Fitting a nanobody to the mRNA interferase RelE/StbE

How does a binder grip a surface that mixes exposed hydrophobic groups with charges of both signs? Covering the former is favorable, but a charged group stripped of water needs a partner in return. This is the problem posed by our target, the mRNA interferase RelE/StbE from Pseudomonadota.

Target sequence: MAWRIEIGEKAKKDLAALDKTVAKRITAFLRERVAQLDDPRSIGEALKGSKLGAFWRYRVGDYRIVASIEDGALRILVVRIGNRREVYRKWSDDN

Starting nanobody: QVQLVESGGGLVQPGGSLRLSCAASGSIDDIAIMGWYRQAPGEQRESVASMLIDFKKKYADSVKGRFTISRDNAKNTVALQMNSLKPEDTAVYYCHAAEVTLDGVVNYWGQGTQVTVSS

Co-folded model of the target and the binder:
Amino acid sequence: MAWRIEIGEKAKKDLAALDKTVAKRITAFLRERVAQLDDPRSIGEALKGSKLGAFWRYRVGDYRIVASIEDGALRILVVRIGNRREVYRKWSDDN
Amino acid sequence: QVQLVESGGGLVQPGGSLRLSCAASGSIDDIAIMGWYRQAPGEQRESVASMLIDFKKKYADSVKGRFTISRDNAKNTVALQMNSLKPEDTAVYYCHAAEVTLDGVVNYWGQGTQVTVSS
């Protein structure tokens, strides 16, 4: 049983901004591992704070992939892809 | 960060129709879900209808076939068309938006608009 992977528009932009080698690793992970699982929730973790839909998070190296998992449709919609980078927030920056 | 403003509530007779609208503004680029909740006096807030960024719709069983959620991309609005209204649909209706990030889900709520179905 194979899950259908769809890449959302924002995730497409996220993926396009990545180094080509990293983007290939991420797409391979989705198609060759996640899509082949009987239960796509058997790896990764539930996204914190989800209320209206089942959002799940996967990791590939330093990168995170957030997806909506729709069991009835056997569909995984990738919503965001990105690096786990330190985020600086300056309360007094020049904005 | 995200501001939601509802409109379109009011008083209507049973069997009537209303159309609710919700305008989203602010940092809306990461909004992955928009939808509607309602809360009647003495009850918990319940989901009525929602729409994912890819336009997949989901409805509460009690409103299927009577309510329709839609989105106007040009105005960053979501609407709820409510037909065949019943007294049990009486509630405050809240617009809801969910921002989905790499770290979690952040929920935003409007102020609510009253819908009253009474003869």

Numbering runs sequentially along each chain, with no antibody scheme. At the outset, the binder's CDR1 and CDR3 loops touch target F55, on a strand. CDR3 also reaches the target's L47–S50 loop and basic strand residues R57 and R64, while CDR2 lies by target E70 and R75. All structures and binding effects here are computed estimates, and none has been tested experimentally.

Changes always refer to the binder. Each mutant is made from, and compared with, the baseline, meaning the best design so far.

1. K56T+V100P+G104E+V105A is predicted to bind better. In CDR3, P100 keeps valine's contacts with target F55 and V79, and E104 packs on target K48, which glycine only grazed. A105 lets go of target L47 and G49 but retains the main-chain hydrogen bond to K48. In CDR2, T56 gives up lysine's salt bridge to target E70. Proline and the replacement of glycine may stiffen CDR3, though no single change can be credited. This mutant becomes the baseline.

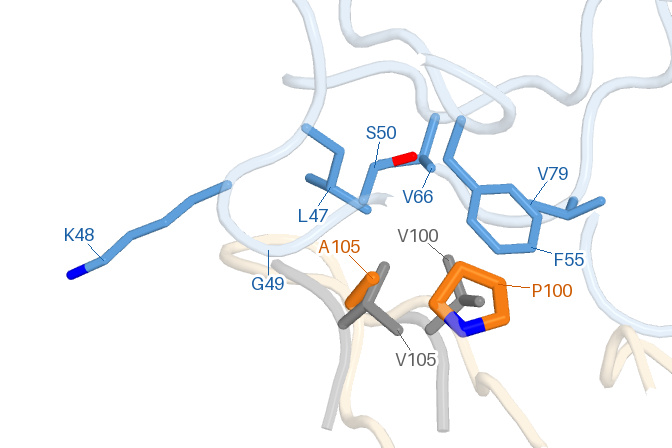
V105A and V100P beside target L47–S50, F55 and V79, with old side chains gray, new ones orange and target residues blue. Dashes in these pictures mark polar contacts in a single prediction; a bond that most other predictions lack is treated as absent in the text.

2. Carrying L52Y+D54S, the binder is expected to bind better than the baseline. Both changes lie in CDR2. L52 hardly reached target E70, whereas tyrosine packs against it and hydrogen-bonds to the backbone of target I69. D54 formed a salt bridge with target R75 but sat near the like charge of E70; serine hydrogen-bonds to E70 instead. Fuller packing and relief of repulsion plausibly outweigh the lost bridge. Both changes are carried forward.

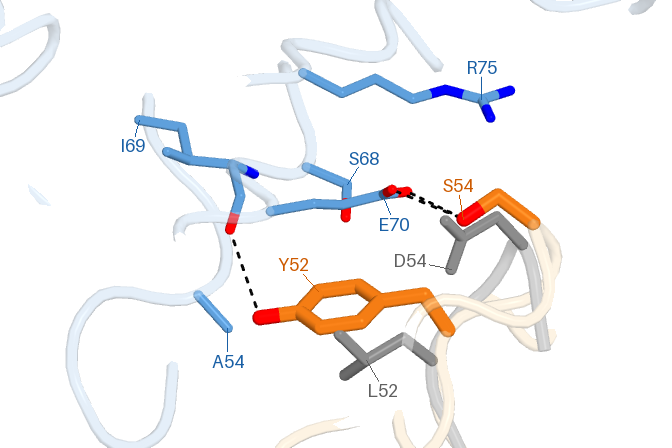
D54S and L52Y with target I69, E70 and R75.

3. Relative to the baseline, Y52F+L102I seems in the model to leave complex formation unaffected. F52 cannot hydrogen-bond to target I69, but its ring packs on target S68 and E70. In CDR3, I102 preserves leucine's backbone hydrogen bond to target R57 and its packing along R80, I81 and G82, and also touches R64. The tyrosine hydroxyl and the exact branching at 102 both look dispensable. The baseline stays.

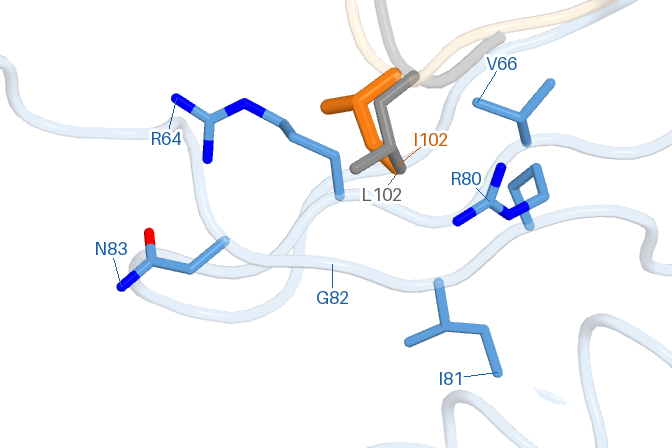
L102I beside target R64, R80, I81 and G82.

4. In predicted binding, the S54R+A98M+P100F mutant is severely impaired. No reliable complex emerges, so we can reason only from the old contacts. Binder S54 hydrogen-bonded to target E70, while the compact A98 and P100 of CDR3 both lay against target F55. Enlarging both may crowd that ring, although the arginine could also be responsible. The changes are dropped.

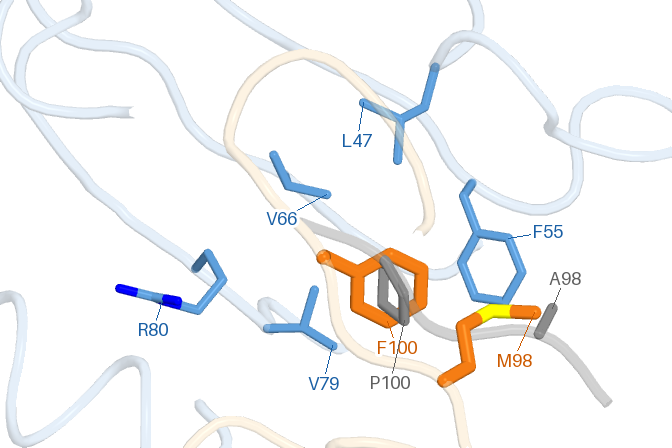
P100F and A98M with target F55, V66 and V79.

5. Against the target, I33L+D103E makes for an essentially unchanged binder in the prediction. L33 in CDR1 covers target F55 as isoleucine did. In CDR3, the longer E103 moves its salt bridge from target R64 to R57, and binder E99 takes over from D30 as the partner of target K10. These look like even trades, and the baseline is retained.

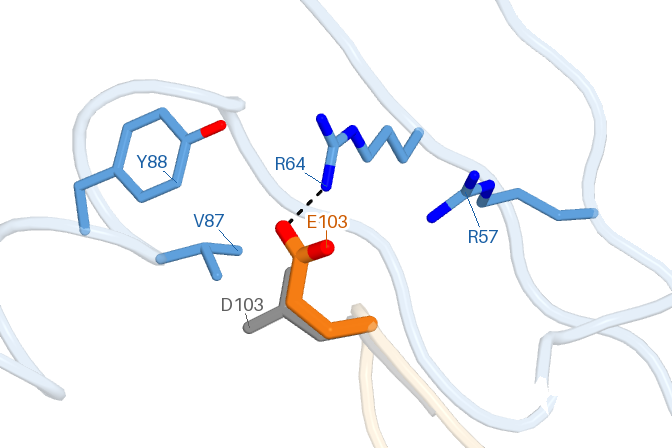
D103E near target R57 and R64.

6. By the calculation, T101P+L102R+E104Y appears to compromise binding heavily. These CDR3 changes leave no trustworthy pose. Binder T101 only brushed the target, but L102 packed along target R80–G82 and E104 against K48. An arginine at 102 may be repelled by this basic surface, and proline may distort the loop; the causes cannot be separated. Nothing is kept.

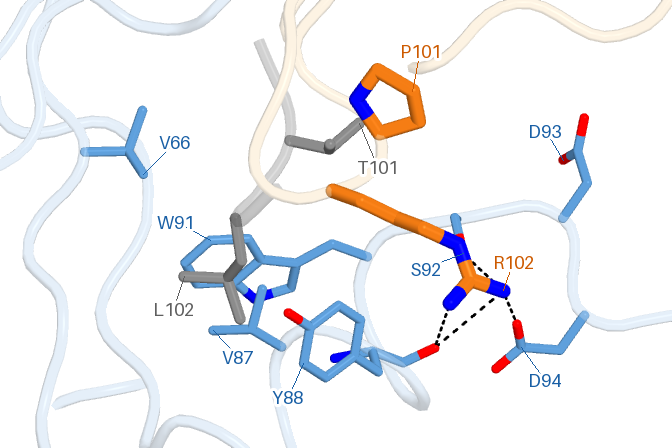
L102R and T101P with target V66, V87, Y88 and W91.

7. For Y52F+T56S+D103E, the computed call is no difference. F52 trades the hydrogen bond to target I69 for packing on A54 and S68. Binder T56, which in this baseline hydrogen-bonds to target E70 and touches A73, becomes a serine that merely packs on E70. E103 keeps the salt bridge to target R64, while binder L102 loses its backbone bond to target R57. None of the lost hydrogen bonds seems essential. The baseline stands.

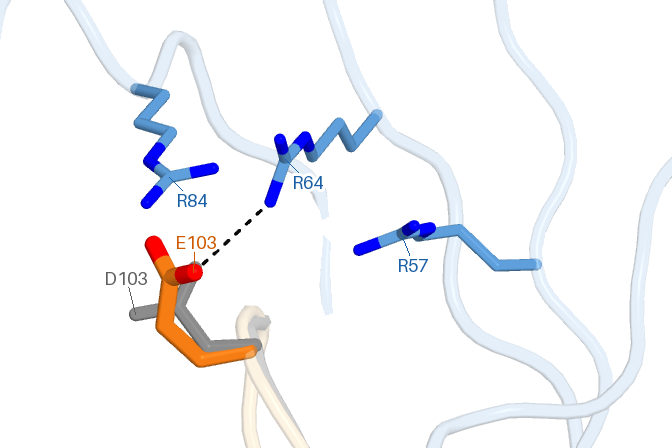
D103E with target R57, R64 and R84.

8. Carrying Y52H+S54L+T56R, the binder is predicted to bind worse than the baseline. H52 leaves target I69 and E70 to hydrogen-bond with S68, and L54 exchanges serine's bond to E70 for packing on target L77. R56 gains a salt bridge to target E70 and a hydrogen bond to the G72 backbone. These attractive contacts do not explain the decline, though displacing the ring at 52 from E70 may contribute. The mutant is set aside.

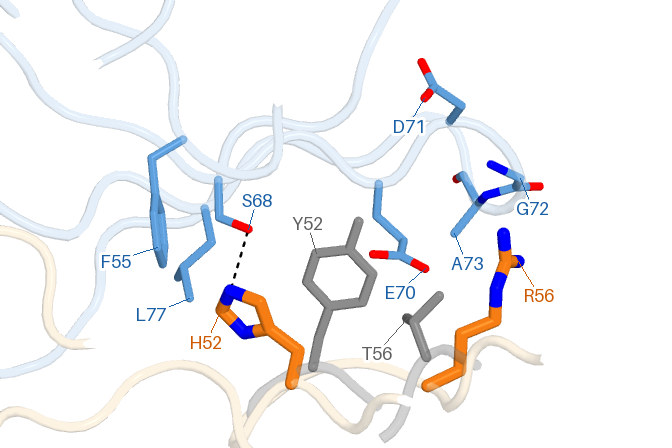
T56R and Y52H among target S68, E70, G72 and L77.

9. Relative to the baseline, Y52F+P100Y+A105K is predicted to disfavor complex formation strongly. The mutant has no dependable docked structure. Y52F was tolerated in mutants 3 and 7, so suspicion falls on CDR3. There P100 sat on target F55 and V79, and A105 nestled between F55 and the target's K48–S50 loop. Tyrosine and lysine may simply be too large for these places. We keep the baseline.

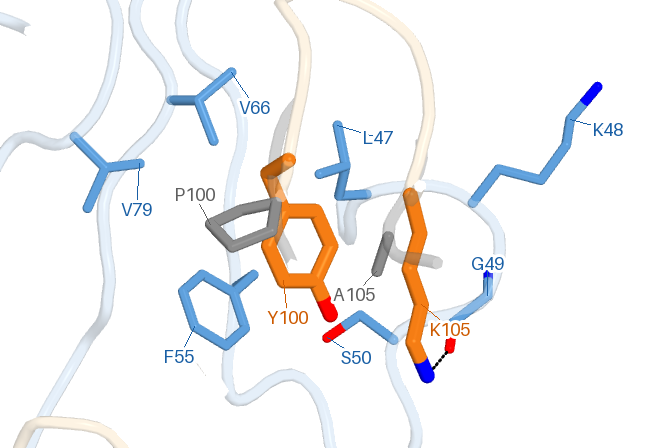
P100Y and A105K with target L47–S50, F55 and V79.

10. In modelled binding, the Y52F+S54F mutant is unchanged. F52 packs on target A54 and E70, without the bond to I69. F54 spreads across target E6, E70, R75 and L77, and backbone hydrogen bonds from CDR2 to E70 replace the one serine made. Meanwhile binder L102 loses its bond to target R57. Position 54 apparently has room for a ring, but the added contact brings no net gain and the baseline holds.

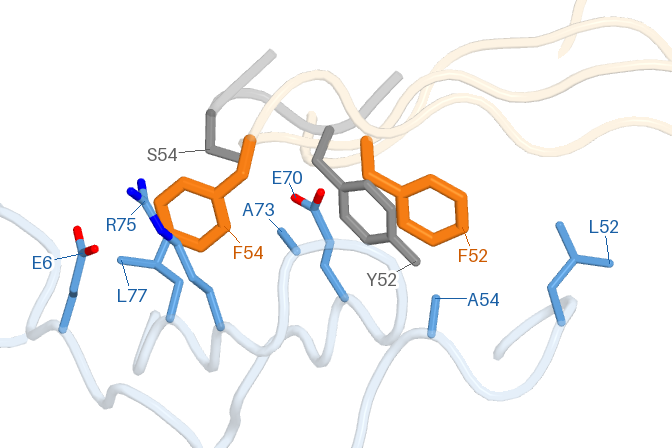
S54F and Y52F against target E6, A54, E70, R75 and L77.

11. Against the target, A98F+E104Y+A105H makes for a far worse binder in the prediction. No convincing arrangement is found. In the baseline, binder A98 and A105 both touch target F55 with only a methyl group for a side chain, and E104 rests on target K48. Rings at all three positions may prevent CDR3 from seating, and the charge complementary to K48 is gone too. The changes are discarded.

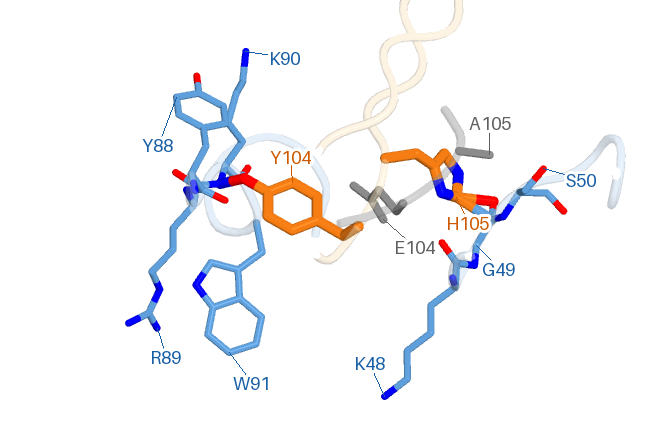
A105H and E104Y with target K48–S50 and Y88–W91.

12. In the model, I33L+L102A appears to compromise binding. L33 still packs on target F55. A102, however, only skims the surface, losing leucine's packing on target R80–G82 and its backbone bond to R57. Since I33L was tolerated in mutant 5, the shortened side chain at 102 is the likely cause. Leucine or isoleucine can cover a stretch of strand that alanine cannot. The baseline is unchanged.

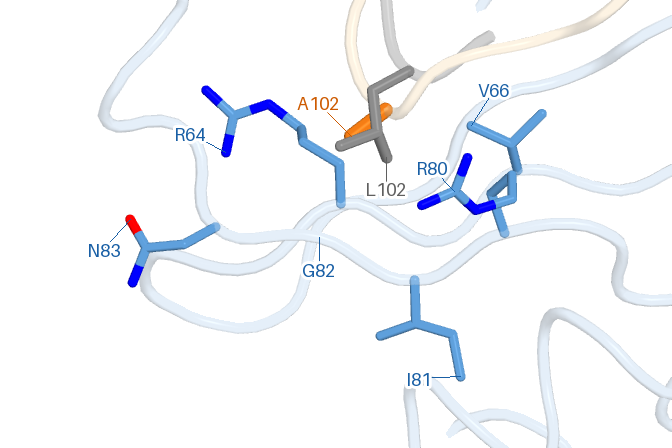
L102A beside target R64, V66 and R80–G82.

13. For D30E+A32L+I33D, the computed call is worse. All three lie in CDR1. E30 preserves the salt bridge to target K10, and L32 extends alanine's contact with target F55 to V79. D33 largely loses the hold that isoleucine had on F55. A carboxylate is a poor cover for a hydrophobic ring, making I33D the leading suspect, although it is not tested alone. None is carried forward.

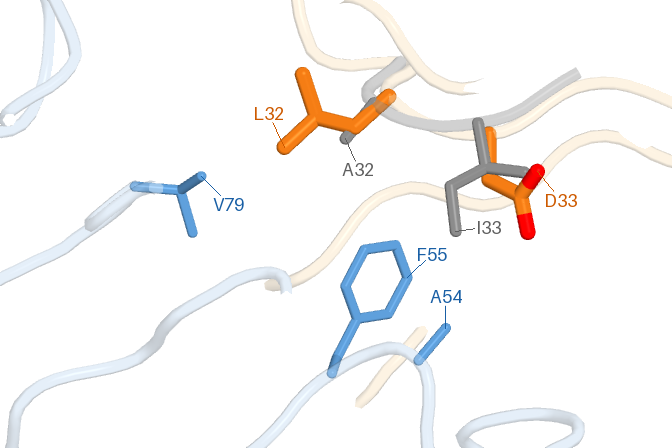
I33D and A32L next to target A54, F55 and V79.

14. Carrying I28T+Y52F+K58I, the binder is expected to bind better than the baseline. Position 28 in CDR1 has no lasting target contact before or after, and F52 again packs on target A54 and E70 without bonding to I69. In CDR2, K58 only grazed target D71, whereas I58 packs on target L52, as framework residue S47 of the binder now does. Earlier Y52F mutants brought no gain, so this new hydrophobic contact is a plausible, unproven explanation. The mutant becomes the baseline.

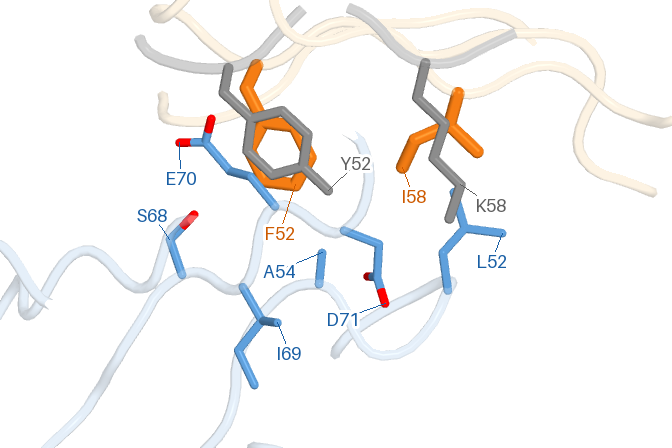
Y52F and K58I with target L52, A54, E70 and D71.

15. Relative to the baseline, S54K+P100R is predicted to disfavor complex formation sharply. The model settles on no credible pose. Binder S54 had bonded to target E70, and P100 had covered target F55 and V79. Arginine would force a long, charged group onto that nonpolar patch, which fits the outcomes with phenylalanine and tyrosine at 100. Yet mutant 4 also put a positive charge at 54, so lysine may share the blame. Both are dropped.

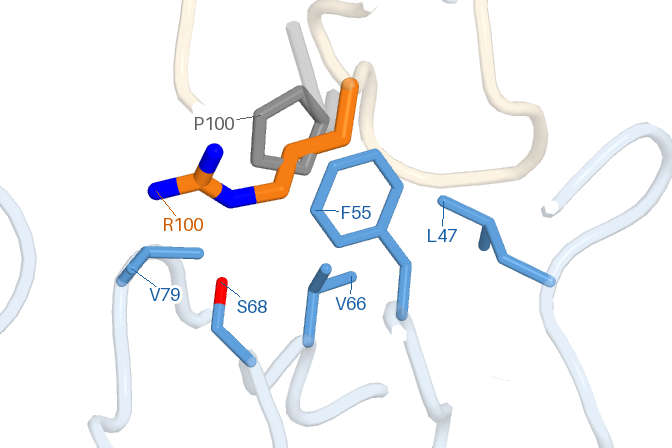
P100R with target L47, F55, V66 and V79.

16. In predicted binding, the F52D+T101V+D103E mutant is badly impaired. D52 replaces a ring packed on target A54 and E70 with a negative charge close to E70. Framework contacts from binder Y37 and S47 to target K51 and L52 also disappear. V101 stays as marginal as threonine, and E103 shifts its bridge from target R64 to R57, as tolerated in mutant 5. Lost packing and repulsion at 52 are the most likely causes. The baseline remains.

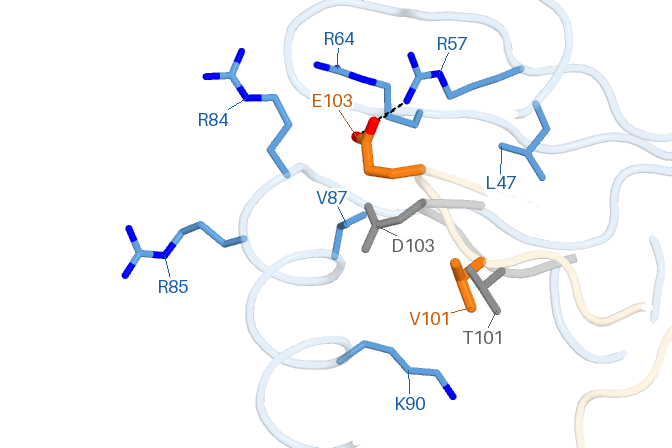
D103E and T101V near target L47, R57, R64 and V87.

17. Against the target, D30E+E104S+A105P+N107T makes for a much worse binder by the calculation. No reliable complex is obtained. Glutamate at 30 could still reach target K10 in mutant 13, but the other changes all face the target's K48–S50 loop. Binder E104 packed on K48, A105 bonded to its backbone, and N107 bonded to the backbone of G49. Proline has no amide hydrogen to donate and may break the main-chain pairing. The mutant is not kept.

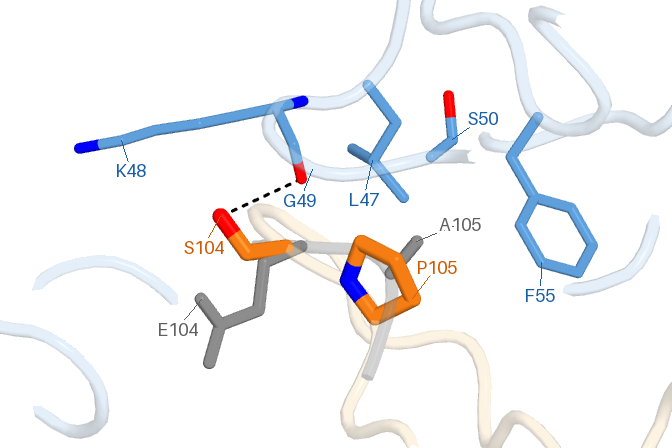
A105P and E104S along target L47–S50 and F55.

18. In the model, F52I+T56V+A98G+D103E appears to weaken binding. I52 touches target A54 but no longer E70, and V56 lacks the hydroxyl that bonded to E70. G98 loses contact with target F55, as does binder A105, and E103 forms no salt bridge. Several modest losses may add up here. Position 98 seems to benefit from its methyl group, though this is not isolated. The baseline is retained.

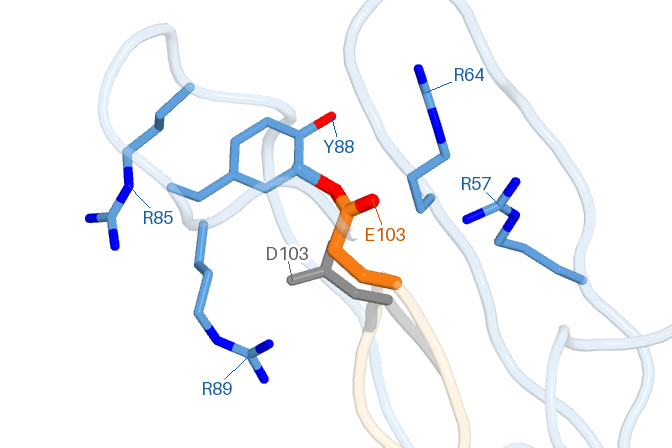
D103E with target R57, R64 and R85.

19. For F52Y+A98M+T101M+A105I, the computed call is far worse. There is no dependable pose to inspect. Tyrosine at 52 served in an earlier baseline, and T101 scarcely touched the target. Binder A98 and A105 both packed on target F55, so crowding is again a reasonable inference. The starting design accommodated V105, but here a larger residue arrives together with two methionines. The changes are dropped.

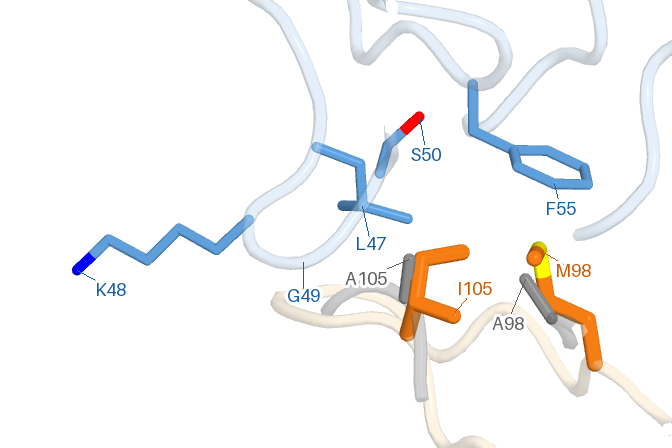
A105I and A98M beside target L47–S50 and F55.

The best design overall is mutant 14, which differs from the start by I28T+L52F+D54S+K56T+K58I+V100P+G104E+V105A. Its modelled interface is well defined, and it is predicted to bind far better than the starting nanobody.

Final sequence: QVQLVESGGGLVQPGGSLRLSCAASGSTDDIAIMGWYRQAPGEQRESVASMFISFTKIYADSVKGRFTISRDNAKNTVALQMNSLKPEDTAVYYCHAAEPTLDEAVNYWGQGTQVTVSS

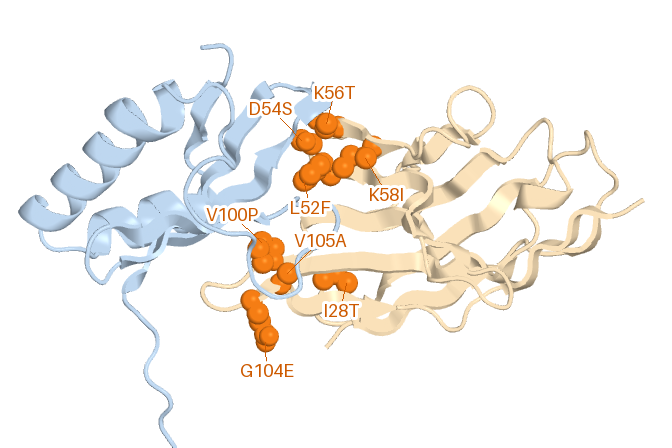
The whole final complex, with the target pale blue, the binder pale orange and side chains that differ from the start as orange spheres.

What does this target want from a binder? The predictions favor a close nonpolar fit around target F55, supplied by binder A32, I33, A98, P100 and A105. Leucine also serves at 33, but 98, 100 and 105 appear to need compact side chains, with 105 free to pair its backbone with target K48. Position 102 suits leucine or isoleucine along target R80–G82. Acidic residues at 30, 103 and 104 complement target K10, R64 and K48, and binder N107 bonds to the backbone of target G49.

In CDR2, the predictions favor phenylalanine or tyrosine at 52 against target E70, neutral residues such as serine and threonine at 54 and 56, and probably a hydrophobic residue at 58 against target L52. They argue against acids next to target E70 or F55, bulk at binder 98, 100 and 105, proline at 105, and alanine or arginine at 102. Because every mutant combines changes, these preferences for individual positions remain inferences.